# Mutating a nanobody against the Fahrmivirus coat protein

Our target was the Fahrmivirus coat protein: MALTVNAKSYVADGFDVNSVRFQGPANTTTVVDRLIQKKTDAKPTALFSGLVRFMVKLTRTHTLTGAKTDTANSTVDINIARPVGISDADSDALVADLGAYIASSAFKTALKTGQTNG

Our starting nanobody, numbered sequentially along its chain: EVQLVESGGGLVQAGGSLRLSCAASGFTVSNDIMTWYRQAPGKEREWVAAINKKGMTLYADSVKGRFTISRDNSKNTVYLQMNSLKPEDTAVYYCNVVLKDRYGKLIEYWGQGTQVTVSS

In silico complex, binder last:
Amino acid sequence: MALTVNAKSYVADGFDVNSVRFQGPANTTTVVDRLIQKKTDAKPTALFSGLVRFMVKLTRTHTLTGAKTDTANSTVDINIARPVGISDADSDALVADLGAYIASSAFKTALKTGQTNG
Amino acid sequence: EVQLVESGGGLVQAGGSLRLSCAASGFTVSNDIMTWYRQAPGKEREWVAAINKKGMTLYADSVKGRFTISRDNSKNTVYLQMNSLKPEDTAVYYCNVVLKDRYGKLIEYWGQGTQVTVSS
């Protein structure tokens, strides 16, 4: 089992009922390159069909310069809660809008400088 | 030396059954995820079934309910029981494992494959 993430192959090295763990090509005994997917089923009530949750966590080890340690990890956590009954078109548009923003020059600059521009 | 050897393929009529075997050497099948893939003529290789260290199984939607992956740790062998076979199951079936080298890098190993042909 594998995911292609920006032309990199992430290969499954563990799974459970609602989760899969993937290793990326840079992963070693001392370097983390890992992506975890988790799903949580909706819990309906009398008045609401509930939210389905999908979670992704990417973890990577970096070599640092000018810091107290030679290495440290970054994490990217994506948590998507979608109501039961959302259309495929609306679900796709939601993901596409945020994906385009995260890939934008404005977001990358804001991230690197710590400034918000909106 | 890591080796995977598939066997048990053949010609079978639609609705029939086959059991594939993947005999492994050079590693212990219960320590890693073992996976079956298949490749039909003119198509990309696709994932079929997997079994993890704890014996939990996953299946592709196209085979769920018809195929069963299992293993026999005493024989270091993984099986794919294929029931209710359809012509679209015709493919070369491959056994796969991904192991880590001493530096933690992934190395992918494949068997030679076994042909399954389902006639209508």
């Amino acid at each position: 089992m594998a995911l292609t993430v920006n032309a990199k192959s992430y290969v499954a090295d563990g799974f459970d009922v609602n989760s899969v763990r993937f290793q990326g090509p840079a992963n070693t005994t001392t370097v983390v390159d890992r992506l975890i997917q988790k799903k949580t089923d909706a819990k309906p009530t009398a008045l609401f069909s509930g939210l389905v949750r999908f979670m992704v966590k990417l973890t990577r080890t970096h070599t640092l310069t000018g810091a107290k340690t030679d290495t440290a990890n970054s994490t990217v956590d994506i948590n998507i809660a979608r109501p039961v009954g959302i259309s495929d078109a609306d679900s796709d548009a939601l993901v596409a809008d945020l994906g385009a923003y995260i890939a934008s020059s404005a977001f990358k600059t804001a991230l690197k400088t710590g400034q918000t521009n909106g | 030396e890591v080796q995977l050897v598939e066997s048990g393929g053949g010609l079978v009529q639609a609705g029939g059954s086959l059991r594939l075997s993947c005999a492994a050497s050079g590693f212990t099948v219960s320590n890693d995820i073992m996976t079956w893939y298949r490749q039909a003529p003119g198509k990309e290789r696709e994932w079929v079934a997997a079994i993890n260290k704890k014996g939990m199984t996953l299946y592709a939607d196209s085979v769920k309910g018809r195929f069963t992956i299992s293993r026999d740790n005493s024989k270091n062998t993984v099986y794919l029981q294929m029931n209710s076979l359809k012509p679209e199951d015709t493919a070369v079936y491959y056994c796969n494992v991904v192991l880590k080298d001493r530096y933690g890098k992934l190395i992918e190993y494949w068997g030679q494959g076994t042909q399954v042909t389902v006639s209508s």

Every structure and outcome here was predicted by computer from the modelled interface, not measured.

## 1. L58→V + R102→L + G104→V

We began with L58→V + R102→L + G104→V, and predicted binding was reduced. The binder's L58, in CDR2, had rested against target M1 and F15, while R102 and G104 in CDR3 only grazed the target around T29. The variant could not be placed reliably, so its contacts offered no explanation. The starting design remained the incumbent, our best so far.

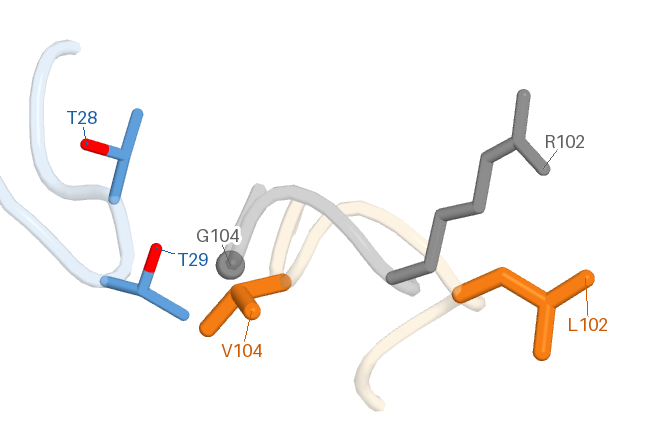
G104→V and R102→L beside target T28 and T29, with old side chains gray, new ones orange and target residues blue. In every panel, a dashed line is a polar contact in that particular model; the description keeps to bonds found in a majority of the models.

## 2. M56→L

With M56→L in CDR2, predicted binding improved. Methionine had lain against target D16 and V17; leucine kept both and reached F15 too. Its branched, less flexible side chain probably fitted more snugly beside that aromatic ring. This became the incumbent.

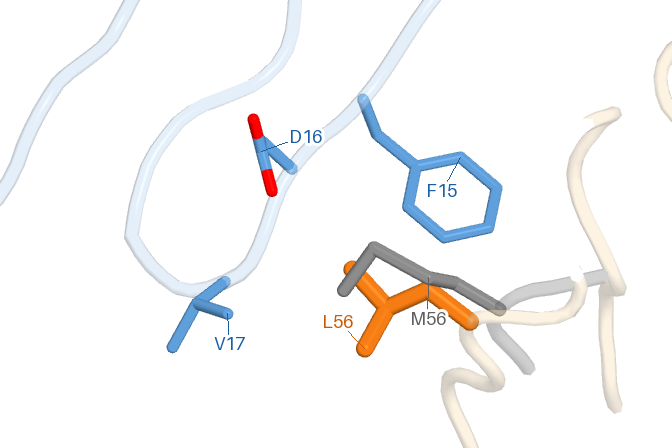
M56→L with target F15, D16 and V17.

## 3. Y103→Q + G104→T + K105→F

The predicted effect of Y103→Q + G104→T + K105→F was strongly negative, and we kept the incumbent. This stretch of CDR3 had been held by hydrogen bonds: Y103 backbone to backbone with target T29, the G104 backbone to target Q23, and K105 to the backbone of target P25. No dependable binding mode emerged afterwards. Losing glycine's flexibility may have distorted the loop, though any of the mutations could have contributed.

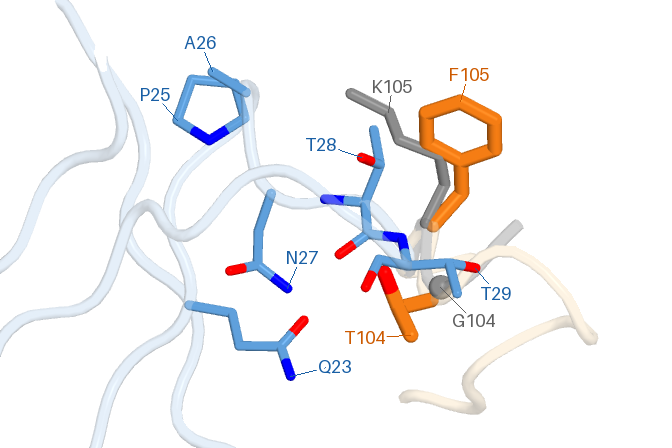
G104→T and K105→F near target Q23 and the P25–T29 loop.

## 4. I51→K + L58→F + Y103→W

I51→K + L58→F + Y103→W was predicted to diminish binding sharply, and was dropped. In CDR2, I51 had only brushed target F15, while L58 sat against M1 and F15; in CDR3, Y103 had bonded to target T29. The variant's placement was uncertain, so we could only speculate that lysine disturbed the fold or a larger ring crowded the interface.

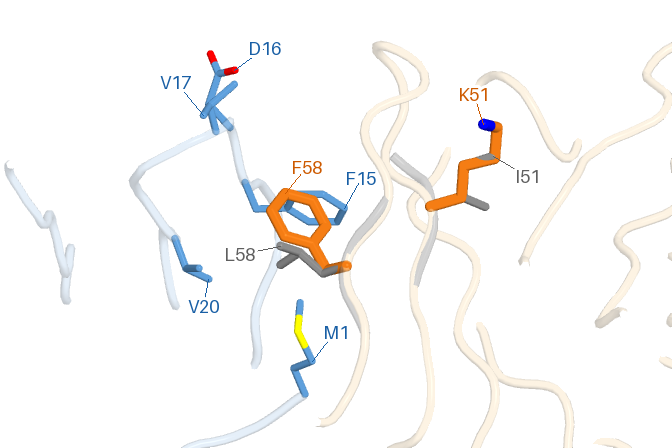
L58→F and I51→K, laid onto the incumbent's pose, near target M1, F15 and V20.

## 5. I51→F + L56→H + T57→A

Under I51→F + L56→H + T57→A, all in CDR2, predicted binding fell steeply. I51 and T57 had been at the fringe of target F15, whereas L56 had nestled against F15, D16 and V17. That made the more polar histidine a plausible suspect, but there was no trustworthy complex to check. The incumbent stayed.

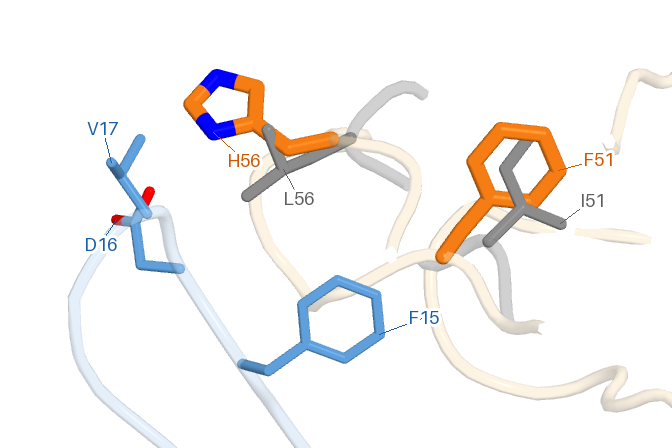
L56→H and I51→F, overlaid on the incumbent's pose, with target F15, D16 and V17.

## 6. L106→I

The CDR3 mutation L106→I was predicted to boost binding, and we carried it forward. Notice how little changed: isoleucine met target V11 and Q23, just as leucine had, and the binder's E108 now also settled against V11. Moving the branch closer to the backbone may have seated this part of CDR3 better on the target's strands.

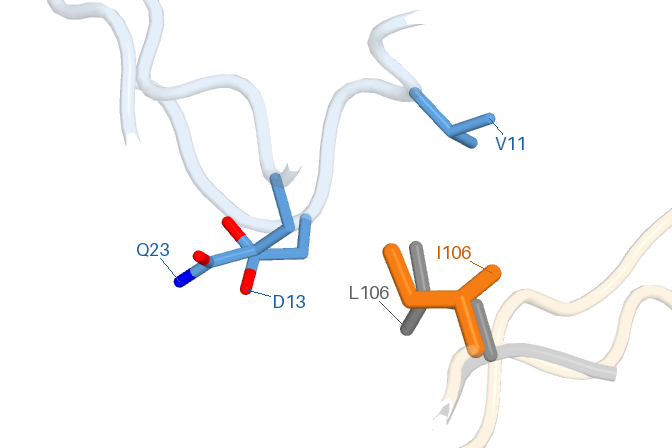
L106→I with target V11, D13 and Q23.

## 7. I33→S

For I33→S in CDR1, the predicted effect was negative. Isoleucine had covered target D13, G14 and F15; serine reached only F15, and the binder's L58 lost its contact with target M1. Glycine leaves a strand's backbone exposed, and a small polar residue was probably a poor cover for it. We kept isoleucine.

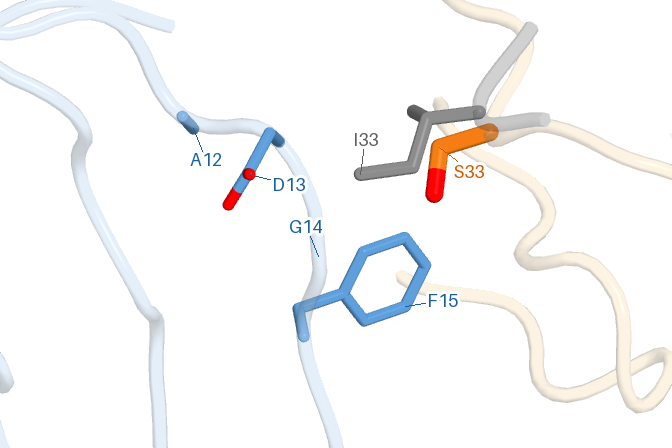
I33→S over target A12 through F15.

## 8. I33→K + N52→F + I106→Y

I33→K + N52→F + I106→Y greatly reduced predicted binding, leaving the incumbent in place. Every CDR was affected: I33 had covered target D13 through F15, N52 had hydrogen-bonded to the F15 backbone, and I106 had met target V11 and Q23. A phenylalanine side chain cannot make that hydrogen bond, but without a credible model of the complex, the cause remained open.

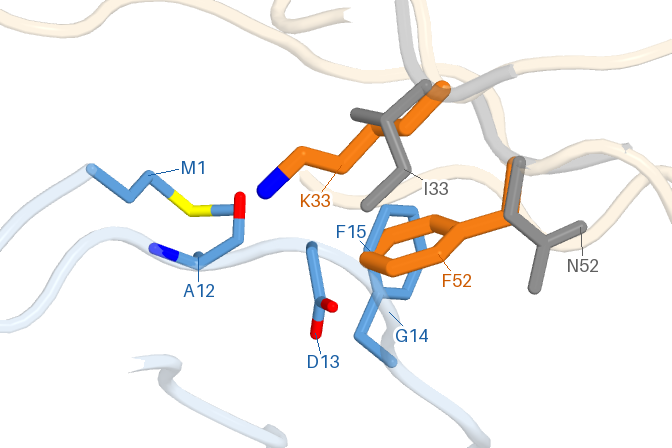
I33→K and N52→F, superimposed on the incumbent's pose, near target M1 and A12 through F15.

## 9. T35→D + L58→M + Y103→R

The predicted effect of T35→D + L58→M + Y103→R was positive, giving a new incumbent. In CDR1, T35 had lacked a steady partner; aspartate hydrogen-bonded to the backbone of target M1. The flexible M58 retained target M1 and F15 and added V20, while R103 preserved the backbone bond to target T29. The binder's E108 slipped away from target V11. Either new contact might have helped, but we could not divide the credit.

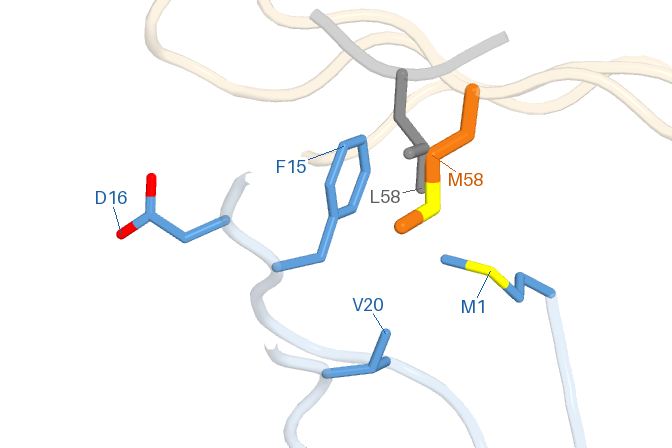
L58→M among target M1, F15, D16 and V20.

## 10. D32→N + V98→A + E108→Q

Predicted binding improved with D32→N + V98→A + E108→Q, and all were carried forward. Position 32 in CDR1 had no consistent contact before or after. In CDR3 we saw a trade at target V11: the smaller A98 largely withdrew, while Q108 moved into firm contact. Removing two negative charges may also have suited a target surface bearing D13 and D16.

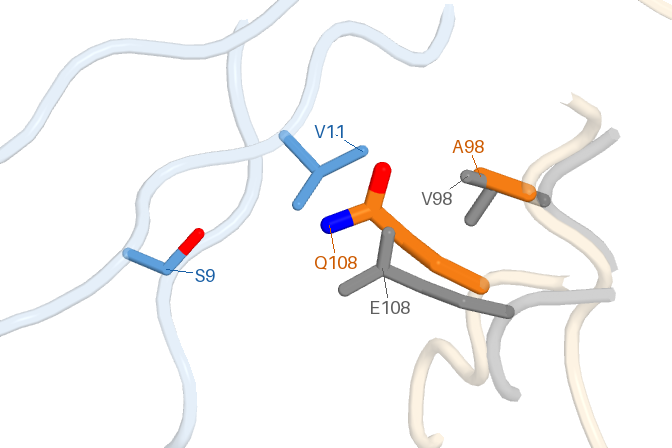
E108→Q and V98→A beside target S9 and V11.

## 11. D35→N + T57→D + I106→F

D35→N + T57→D + I106→F was predicted to diminish binding. N35 preserved the hydrogen bond and packing with target M1, and position 57 still only skimmed target F15. F106 added target D13 to V11 and Q23, but the binder's K100, in CDR3, lost its salt bridge with D13. Perhaps the ring intruded on that charge pair. The incumbent stood.

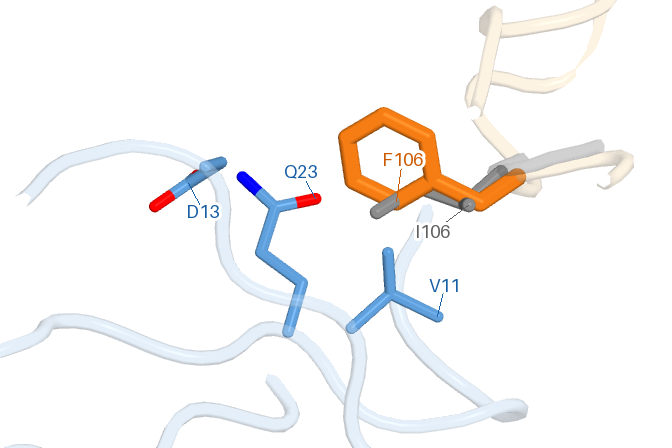
I106→F with target V11, D13 and Q23.

## 12. Q108→L

Q108→L left predicted binding essentially unchanged. Both side chains leaned on target V11, suggesting that this CDR3 contact did not depend on the amide and gained little from extra hydrophobicity. We stayed with glutamine.

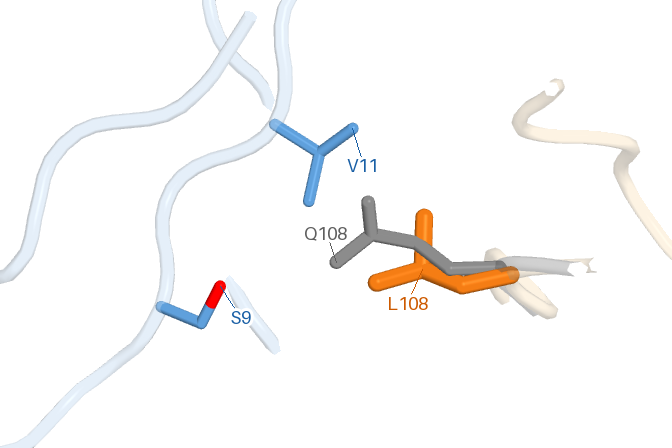
Q108→L next to target S9 and V11.

## 13. D35→T + K105→R + I106→F

With D35→T + K105→R + I106→F, the predicted effect was negative, so the incumbent held. T35 maintained the contacts with target M1. K105 had bonded to the backbone of target P25 and rested on T28; arginine merely brushed N27 and T28. And again F106 reached target D13 while the binder's K100 lost its salt bridge, strengthening our suspicion of the ring without isolating it.

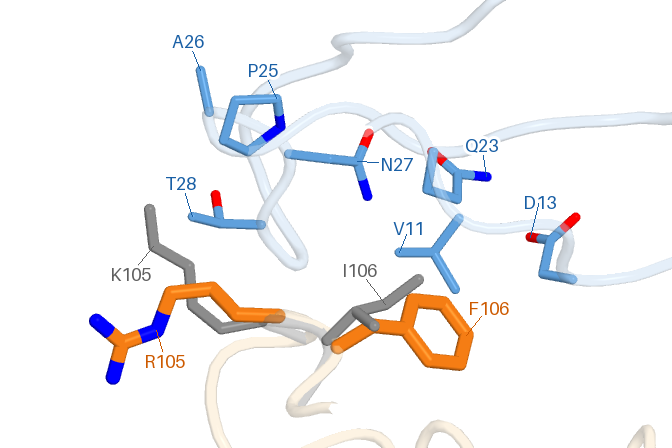
I106→F and K105→R with target V11, D13, Q23 and P25 through T28.

## 14. D35→Y

D35→Y alone reduced predicted binding. Tyrosine still lay against target M1, but its hydrogen bond went to the backbone of target A12 instead of M1. A short polar side chain apparently suited this spot better than a long aromatic one, and aspartate stayed.

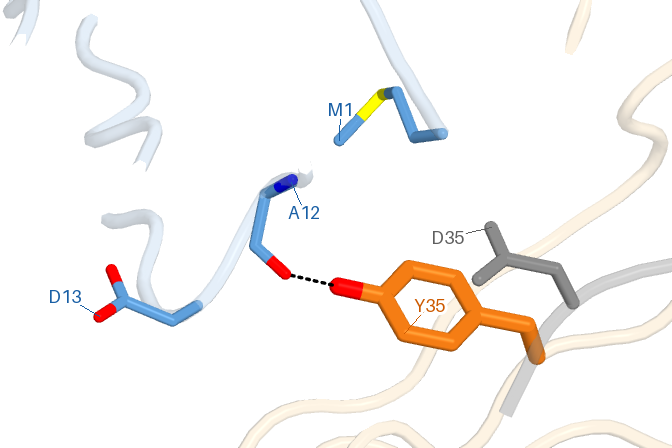
D35→Y near target M1, A12 and D13.

## 15. D35→I + L56→R + K105→V

For D35→I + L56→R + K105→V, predicted binding declined. I35 lost the hydrogen bond to target M1 and most of the contact, while V105 lost the bond to target P25 and loosened from T28. R56 gained a salt bridge with target D16 but gave up F15. The new charge pair seemingly could not cover those losses, and we kept the incumbent.

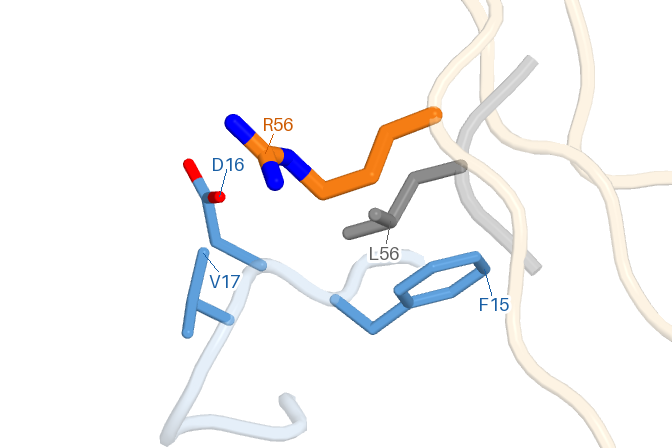
L56→R beside target F15, D16 and V17.

## 16. I33→F + L56→M + M58→L

I33→F + L56→M + M58→L had a strongly negative predicted effect and was set aside. F33 reached target M1 but lost G14, M56 let go of target F15, and L58 retained M1 and F15. Returning to methionine at 56 undid an earlier gain, so it probably contributed; the ring at 33 may also have fitted the strand poorly.

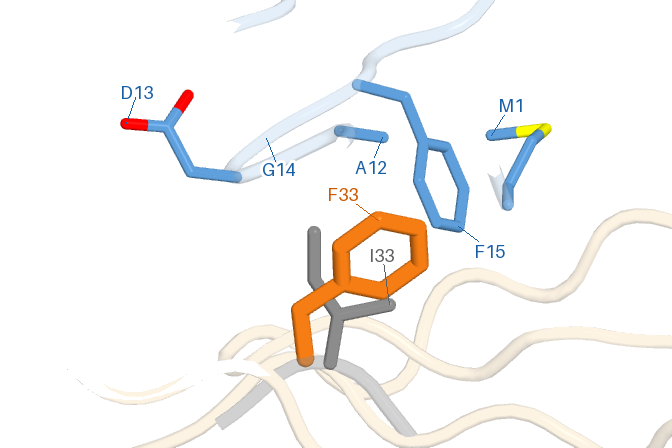
I33→F with target M1 and A12 through F15.

## 17. R103→L

After R103→L, predicted binding was about the same. The hydrogen bond to target T29 survived, which made sense: it joined two backbones and needed neither side chain. The incumbent kept its arginine.

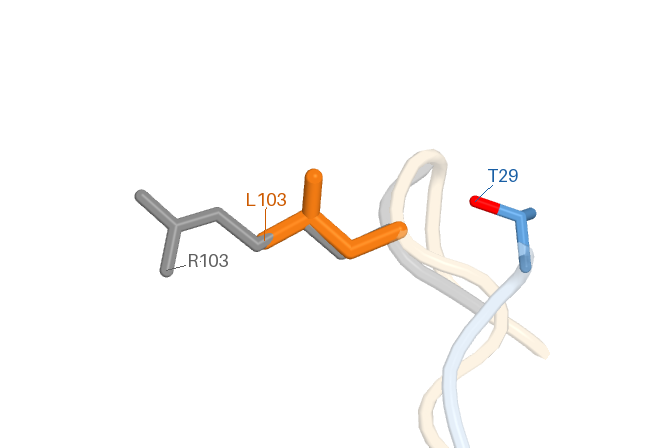
R103→L beside target T29.

## What this target wants from a binder

Our best design overall: EVQLVESGGGLVQAGGSLRLSCAASGFTVSNNIMDWYRQAPGKEREWVAAINKKGLTMYADSVKGRFTISRDNSKNTVYLQMNSLKPEDTAVYYCNVALKDRRGKIIQYWGQGTQVTVSS

It carried D32→N + T35→D + M56→L + L58→M + V98→A + Y103→R + L106→I + E108→Q. Predicted binding was greatly improved over the start, with moderate confidence in the modelled interface.

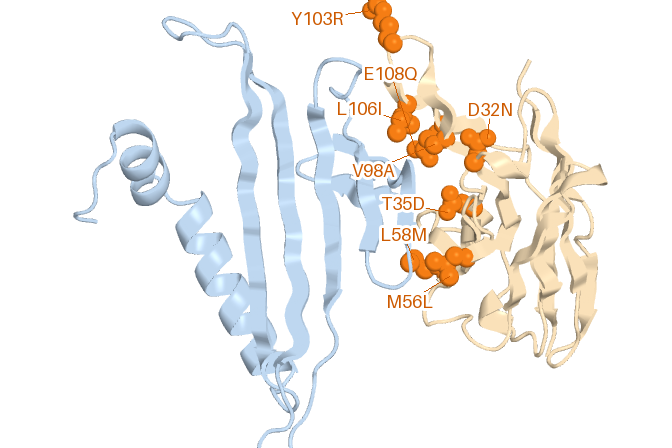
The final complex, with the target pale blue, the binder pale orange and side chains that differ from the start as orange spheres.

So what did the predictions favor? Around target F15, they favored nonaromatic hydrophobic cover from the binder's I33, A50, L56 and M58, with N52 bonding to the backbone. Single mutations supported isoleucine at 33 and leucine at 56. At target M1, they favored a short polar residue at binder position 35, alongside a hydrogen bond from framework Y37 and packing from W47.

In CDR3, the preferred arrangement put I106 against target V11 and Q23, K100 in a salt bridge with target D13, and K105 against target P25 and T28. Binder positions 103 and 108 were more forgiving, each accepting leucine.

The predictions argued against serine at 33 and tyrosine at 35. Less certainly, because those mutations came in combinations, they also disfavored aromatic rings at 33 or 106 and replacing I51, G104 or K105.